Side-chain edits in a minibinder against a cysteine hydrolase

The target is a cysteine hydrolase: MEPIATNAALLIIDMQKGMADPTLGRRNNPDAEQHIQQLLNAWRQAQRPIIHVRHISRSGASVFRPGQPGCEFQDALHPLAHEHVVEKNVPDAFSATGLERWLHLRSIQQLVIVGVITNNSVESTARSGGNLGFDVIVAADACFTFDQTDLSGRLWAAEDVHALSLSNLAMDYARVFNTGELLDPCNPRCAF

The starting binder is a 63-residue miniprotein: MREKIARIPGLSPEEKRRLVEAYEEFLEDEGLEDEPEIEGYEFMQWLAEKRPELAQRFDEAQR

The site combines two loop stretches of the target, Q47 to P49 and L80 to H82, with H84 on a strand and R44, Q45, W102 and R106 on helices. The binder meets it mainly through helix 3, which carries E39, Y41, E42 and M44, and helix 4, which carries F58 and Q62.

Every structure and binding effect here is predicted by computation, not measured. Each round edits the template, meaning the best design so far, and is judged against it.

Round 1 makes E39→K/Q62→R, and predicted binding is greatly reduced. In the template, E39 hydrogen-bonds to target H84 and lies against W102 and R106, while Q62 hydrogen-bonds to target H82 and the backbone of A81. The variant has no reliable placement. Lysine may be repelled by target R106, and arginine may be too long for glutamine's spot, but the two effects cannot be separated.

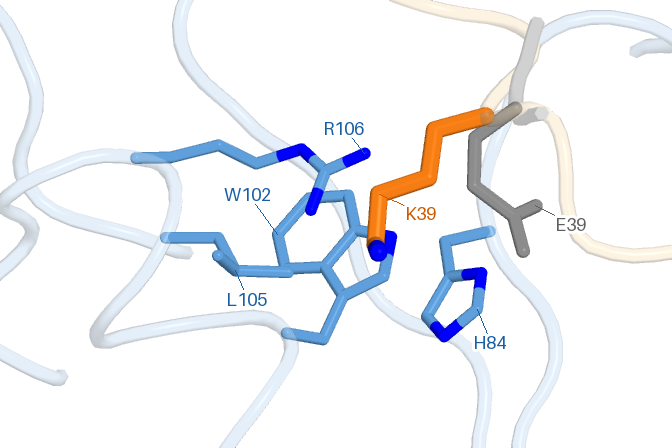
E39→K overlaid on the template's pose near target H84, W102 and R106, with the old side chain gray, the new one orange and target residues blue. The close-ups each come from a single predicted structure, whose polar contacts are dashed; only those that persist from model to model count as bonds in the text.

In round 2, Q62→V/R63→D is computed to be strongly unfavorable. Valine cannot make the side-chain hydrogen bonds of Q62, and aspartate shortens the binder's terminal residue, which rested against target R44. The modelled complex is too uncertain to show which change matters more.

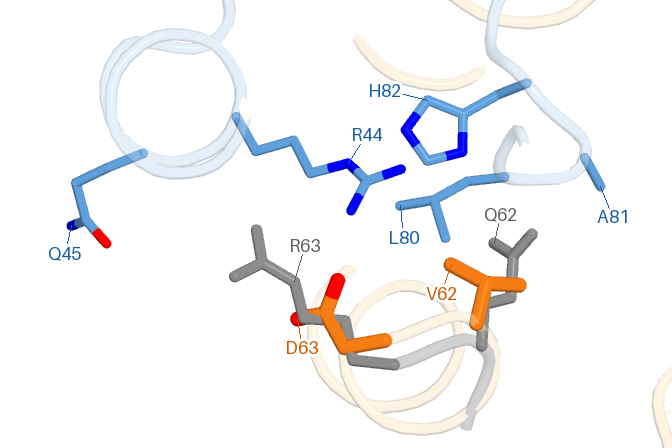
Q62→V/R63→D overlaid on the template's pose, with target R44, Q45 and L80 to H82.

Round 3 tries F58→W alone, which is predicted to bind far worse. On helix 4, F58 sits against target A81 and H82. Tryptophan is also aromatic, yet the variant finds no convincing fit, suggesting little room here for a larger ring system.

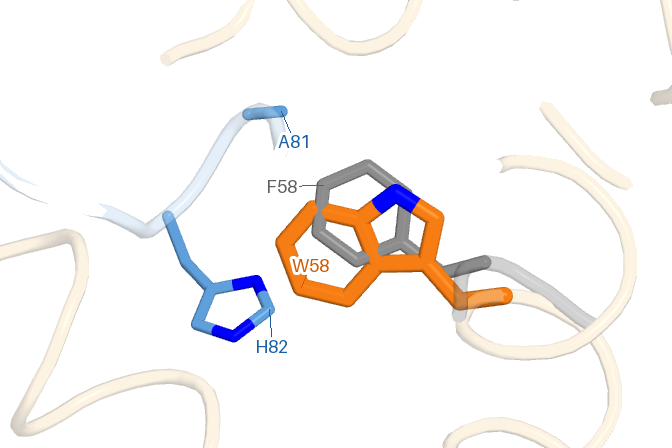
F58→W beside target A81 and H82.

With Q62→E in round 4, predicted binding is again sharply reduced. Glutamate has nearly the shape of glutamine, but it is charged and lacks the amide's hydrogen-bond donor. No dependable structure emerges, though a likely explanation is that the target backbone at A81 needs that donor.

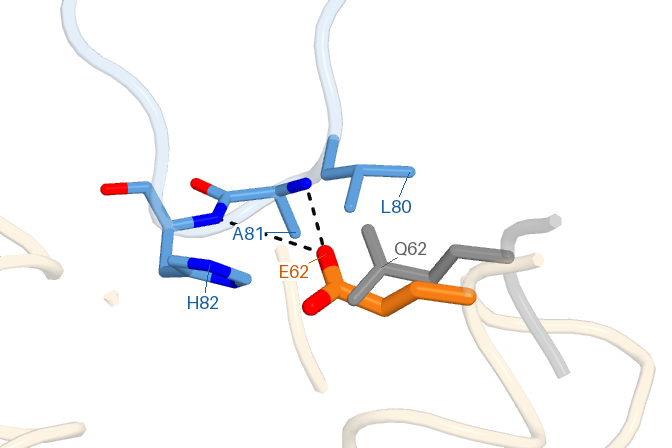
Q62→E beside target L80, A81 and H82.

Round 5 brings E39→D/E42→D, and predicted binding is improved. Both helix 3 side chains become one carbon shorter and keep their charge. D39 retains the hydrogen bond to target H84, adds one to W102 and no longer leans on R106, while D42 preserves the salt bridge to target R106. Binder R63 also gains contact with target L80. Shorter acids may let the helix settle more snugly, and the pair enters the template.

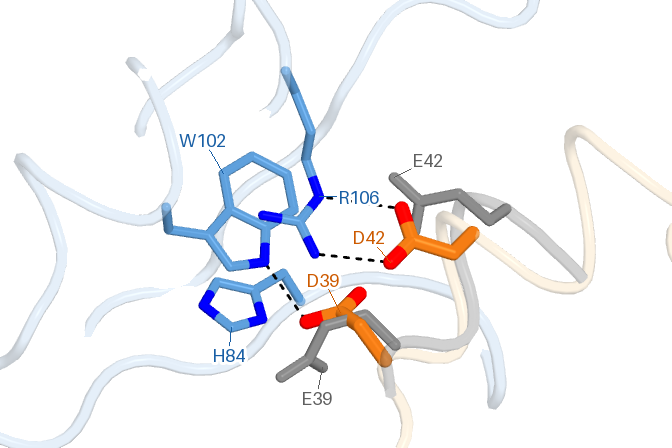
E39→D/E42→D with target H84, W102 and R106.

The round 6 variant, G40→L/F58→Y, is predicted to bind much worse. G40 on helix 3 only grazes target H82, which binder F58 also contacts. Both edits add bulk near that histidine, so crowding is plausible, but the variant cannot be placed well enough to tell.

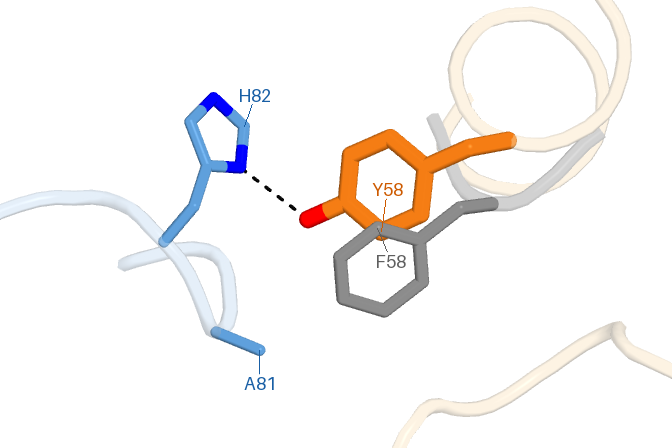
F58→Y beside target A81 and H82.

Round 7 pairs Y41→F/F58→I and is computed to be highly unfavorable. Y41 rests on target P49, W102 and R106, and its backbone hydrogen-bonds to that of H82. The edits remove its hydroxyl and replace the flat ring at binder position 58 with a branched side chain. Either loss could explain why no clear binding mode remains.

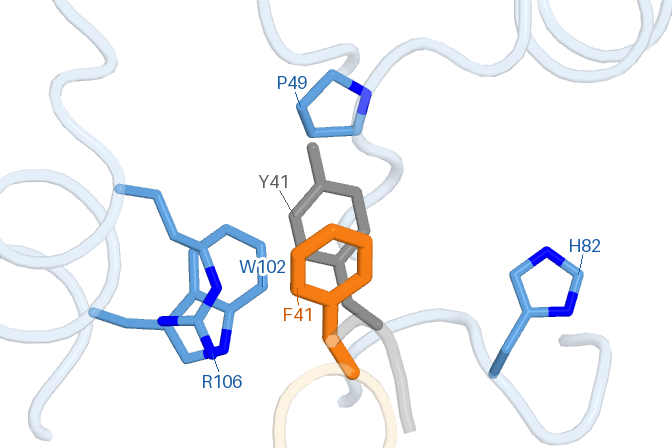
Y41→F among target P49, H82, W102 and R106.

In round 8, Y41→W leaves predicted binding essentially unchanged. Tryptophan keeps the backbone bond to target H82 and the contacts with P49 and W102, while trading R106 for Q47 and R48. The gains and losses may roughly cancel. The template retains tyrosine.

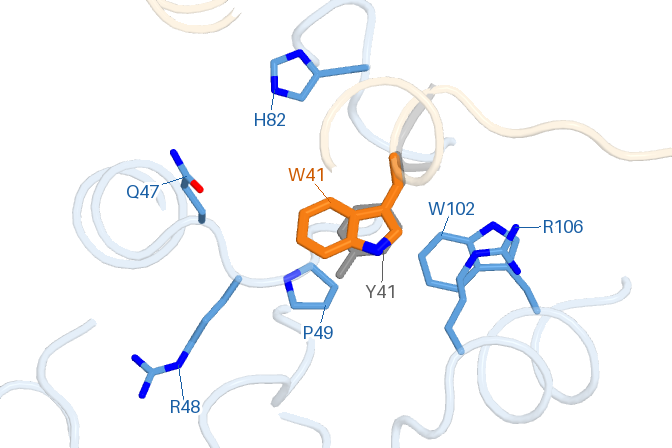
Y41→W among target Q47, R48, P49, H82, W102 and R106.

Round 9 makes A48→L, which is computed to be favorable. Alanine on helix 3 scarcely reaches target Q47, whereas leucine lies against it, and binder D59 gains a hydrogen bond to the same glutamine. The longer side chain probably fills a gap, since even a polar residue offers carbon atoms to pack against. L48 is carried forward.

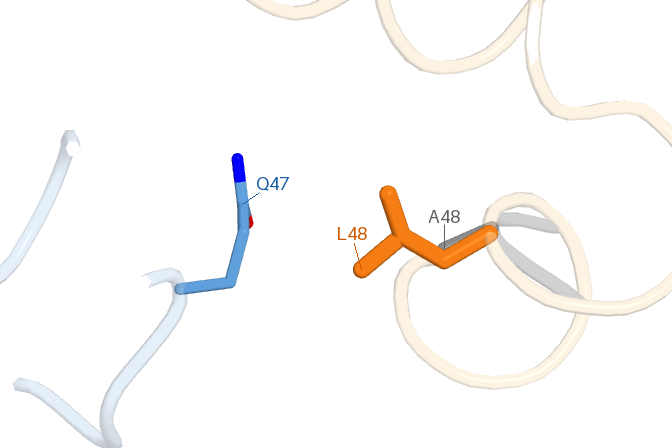
A48→L beside target Q47.

Round 10 applies D42→E, and predicted binding is reduced. Both acids form a salt bridge with target R106, so the contacts alone do not explain the difference. Aspartate has less flexibility to lose on pairing, which may help. This single reversal does show that the shorter acid is preferred in this template.

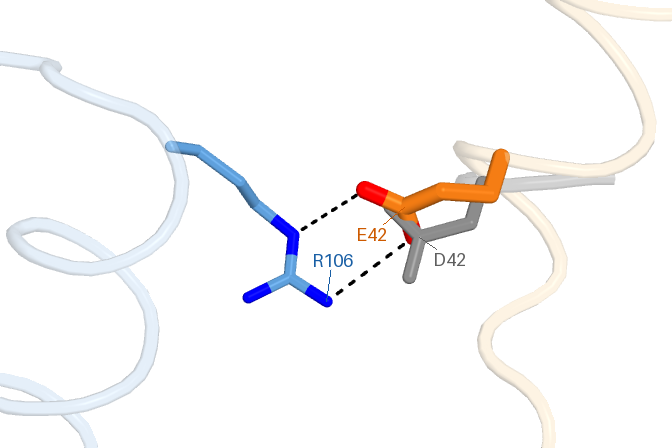
D42→E beside target R106.

The round 11 combination, D39→L/Y41→W, is predicted to bind better. Leucine gives up the hydrogen bonds to target H84 and W102 and merely brushes R106, but its neighbors take over. The backbone of binder E37 now bonds to target H84, and binder I38 rests on target W102 and bonds to it through its own backbone. W41 again reaches target Q47 and R48, while binder D59 loses its bond to Q47.

Tryptophan alone was neutral in an earlier template, so the gain may come from the rearrangement around L39 or from the edits acting together. Both join the template.

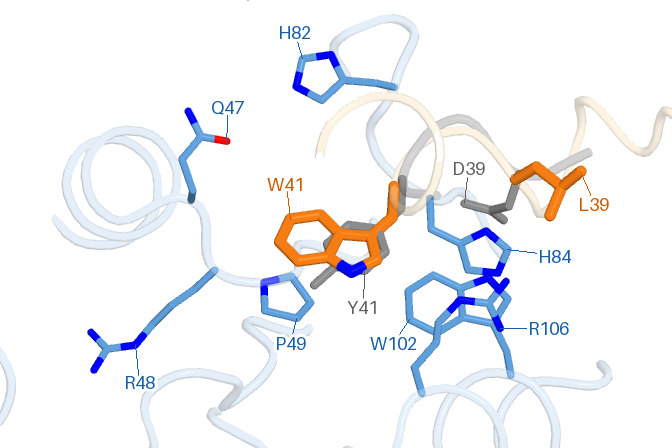
D39→L/Y41→W with target Q47 to P49, H82, H84, W102 and R106.

Round 12 tests F58→W/D59→E and is computed to be unfavorable. W58 still contacts target A81 and H82, and E59 makes a hydrogen bond to target Q47, but binder K4 loses its contact with A81. Given round 3, the bulkier ring is the likelier cause, although the pair does not isolate it.

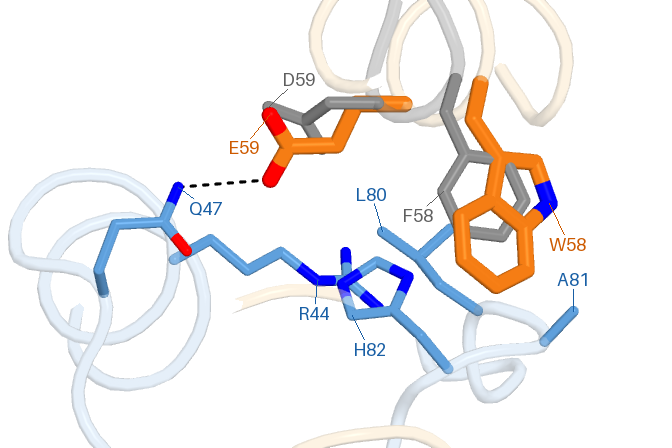
F58→W/D59→E with target R44, Q47 and L80 to H82.

For G40→L/R63→W in round 13, predicted binding is greatly reduced. Leucine again replaces the glycine close to target H82, and tryptophan replaces the arginine against target R44. The binder's position becomes uncertain. Sharing G40→L with round 6 hints that this spot must stay small, though both rounds include another edit.

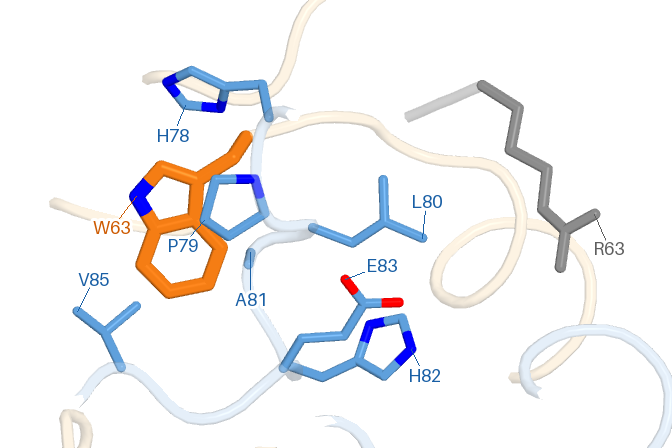
R63→W overlaid on the template's pose, near target H78 to E83 and V85.

Round 14 introduces I8→V/F58→D, a variant predicted to bind far worse. I8, in a binder loop, has only a glancing contact with target A81, whereas F58 covers A81 and H82. There is no trustworthy complex to inspect, but exchanging that ring for a small charged group seems the more disruptive edit.

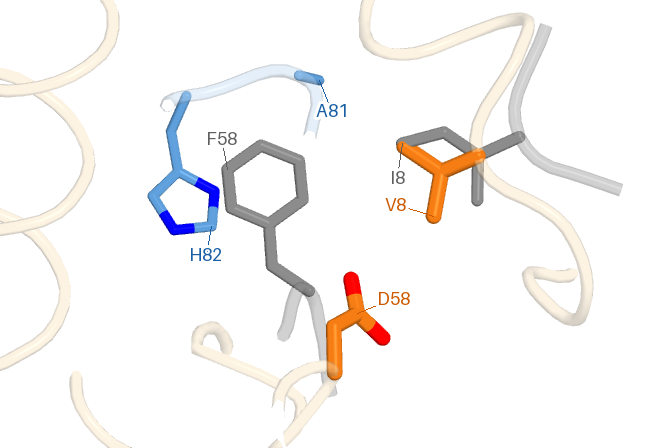
I8→V/F58→D overlaid on the template's pose, beside target A81 and H82.

In round 15, W41→V/R63→W is computed to be very unfavorable. W41 spans target Q47, R48, P49 and W102, a surface that valine is probably too small to cover. The binder has no well-defined placement, and losing the arginine beside target R44 may contribute too.

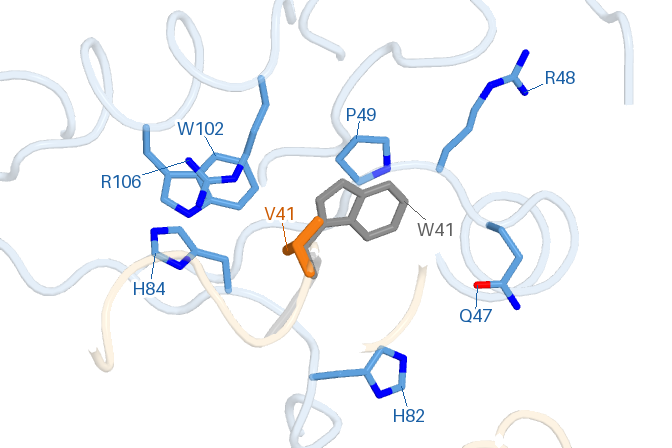
W41→V overlaid on the template's pose, among target Q47 to P49, H82 and W102.

Round 16 makes I38→M/M44→Y, and predicted binding is reduced. In the loop before helix 3, M38 keeps the backbone bonds to target W102 and R106 and still lies on W102, but loses isoleucine's contact with H84. Y44 touches target H82 as methionine did. The lost packing or the stiffer, larger residue at 44 could account for the decline.

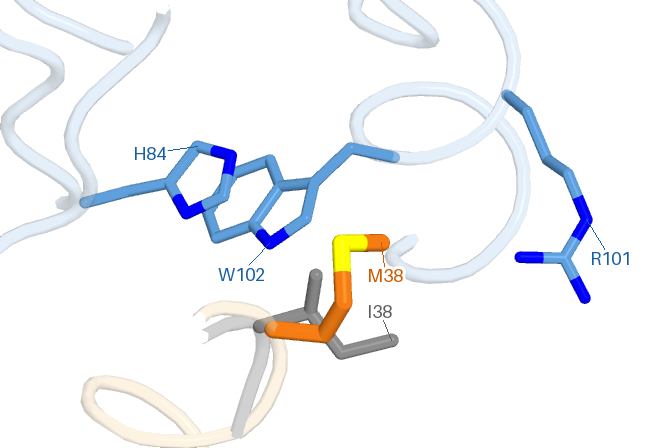
I38→M with target H84, R101 and W102.

With L39→G in round 17, the design is predicted to bind much worse. Leucine makes little contact with target R106, and glycine has no consistent contact at all. However, neighboring binder I38 loses both its packing and its backbone bond to target W102. Glycine's flexibility probably loosens the start of helix 3 and the adjoining loop, so a residue can matter while hardly touching the target.

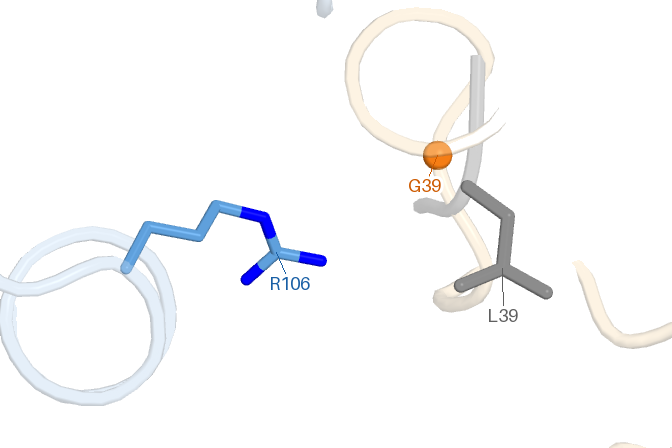
L39→G beside target R106.

The best design is the template from round 11, which carries E39→L/Y41→W/E42→D/A48→L relative to the start. It is predicted to bind far better than the starting binder, and its interface is modelled with confidence.

Its sequence is: MREKIARIPGLSPEEKRRLVEAYEEFLEDEGLEDEPEILGWDFMQWLLEKRPELAQRFDEAQR

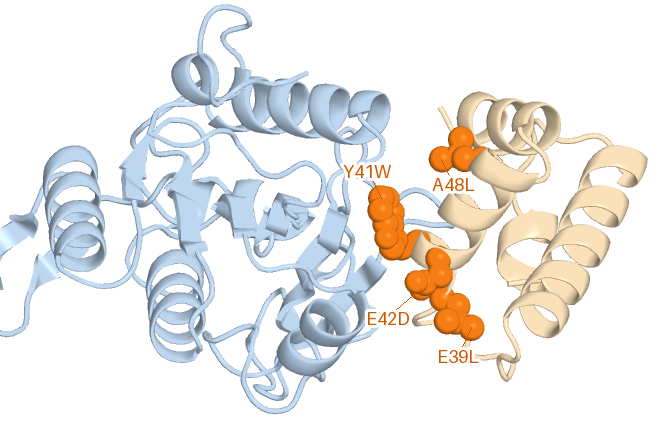
The final complex, with the target pale blue, the binder pale orange and side chains that differ from the start as orange spheres.

The predictions favor a binder that fits closely around target A81 and H82, with binder K4 and M44 contributing contacts. Phenylalanine is preferred at binder position 58, where every variant with a replacement fares worse, although only tryptophan is tested alone. Position 62 favors glutamine, whose neutral amide can donate hydrogen bonds. Position 41 favors a large aromatic, tyrosine or tryptophan, lying on target P49 and W102 while its backbone pairs with H82.

Around that core, the predictions favor a short acid at binder position 42 for target R106, leucine at 48 for target Q47, and isoleucine at 38 for target H84 and W102. Position 39 can hydrogen-bond directly as aspartate or, as leucine alongside W41, leave that job to the preceding loop. The clearest things to avoid are glycine at 39, tryptophan at 58 and glutamate at 62. Paired edits also caution, less firmly, against lysine at 39, bulk at 40, a small residue at 41 and replacing R63.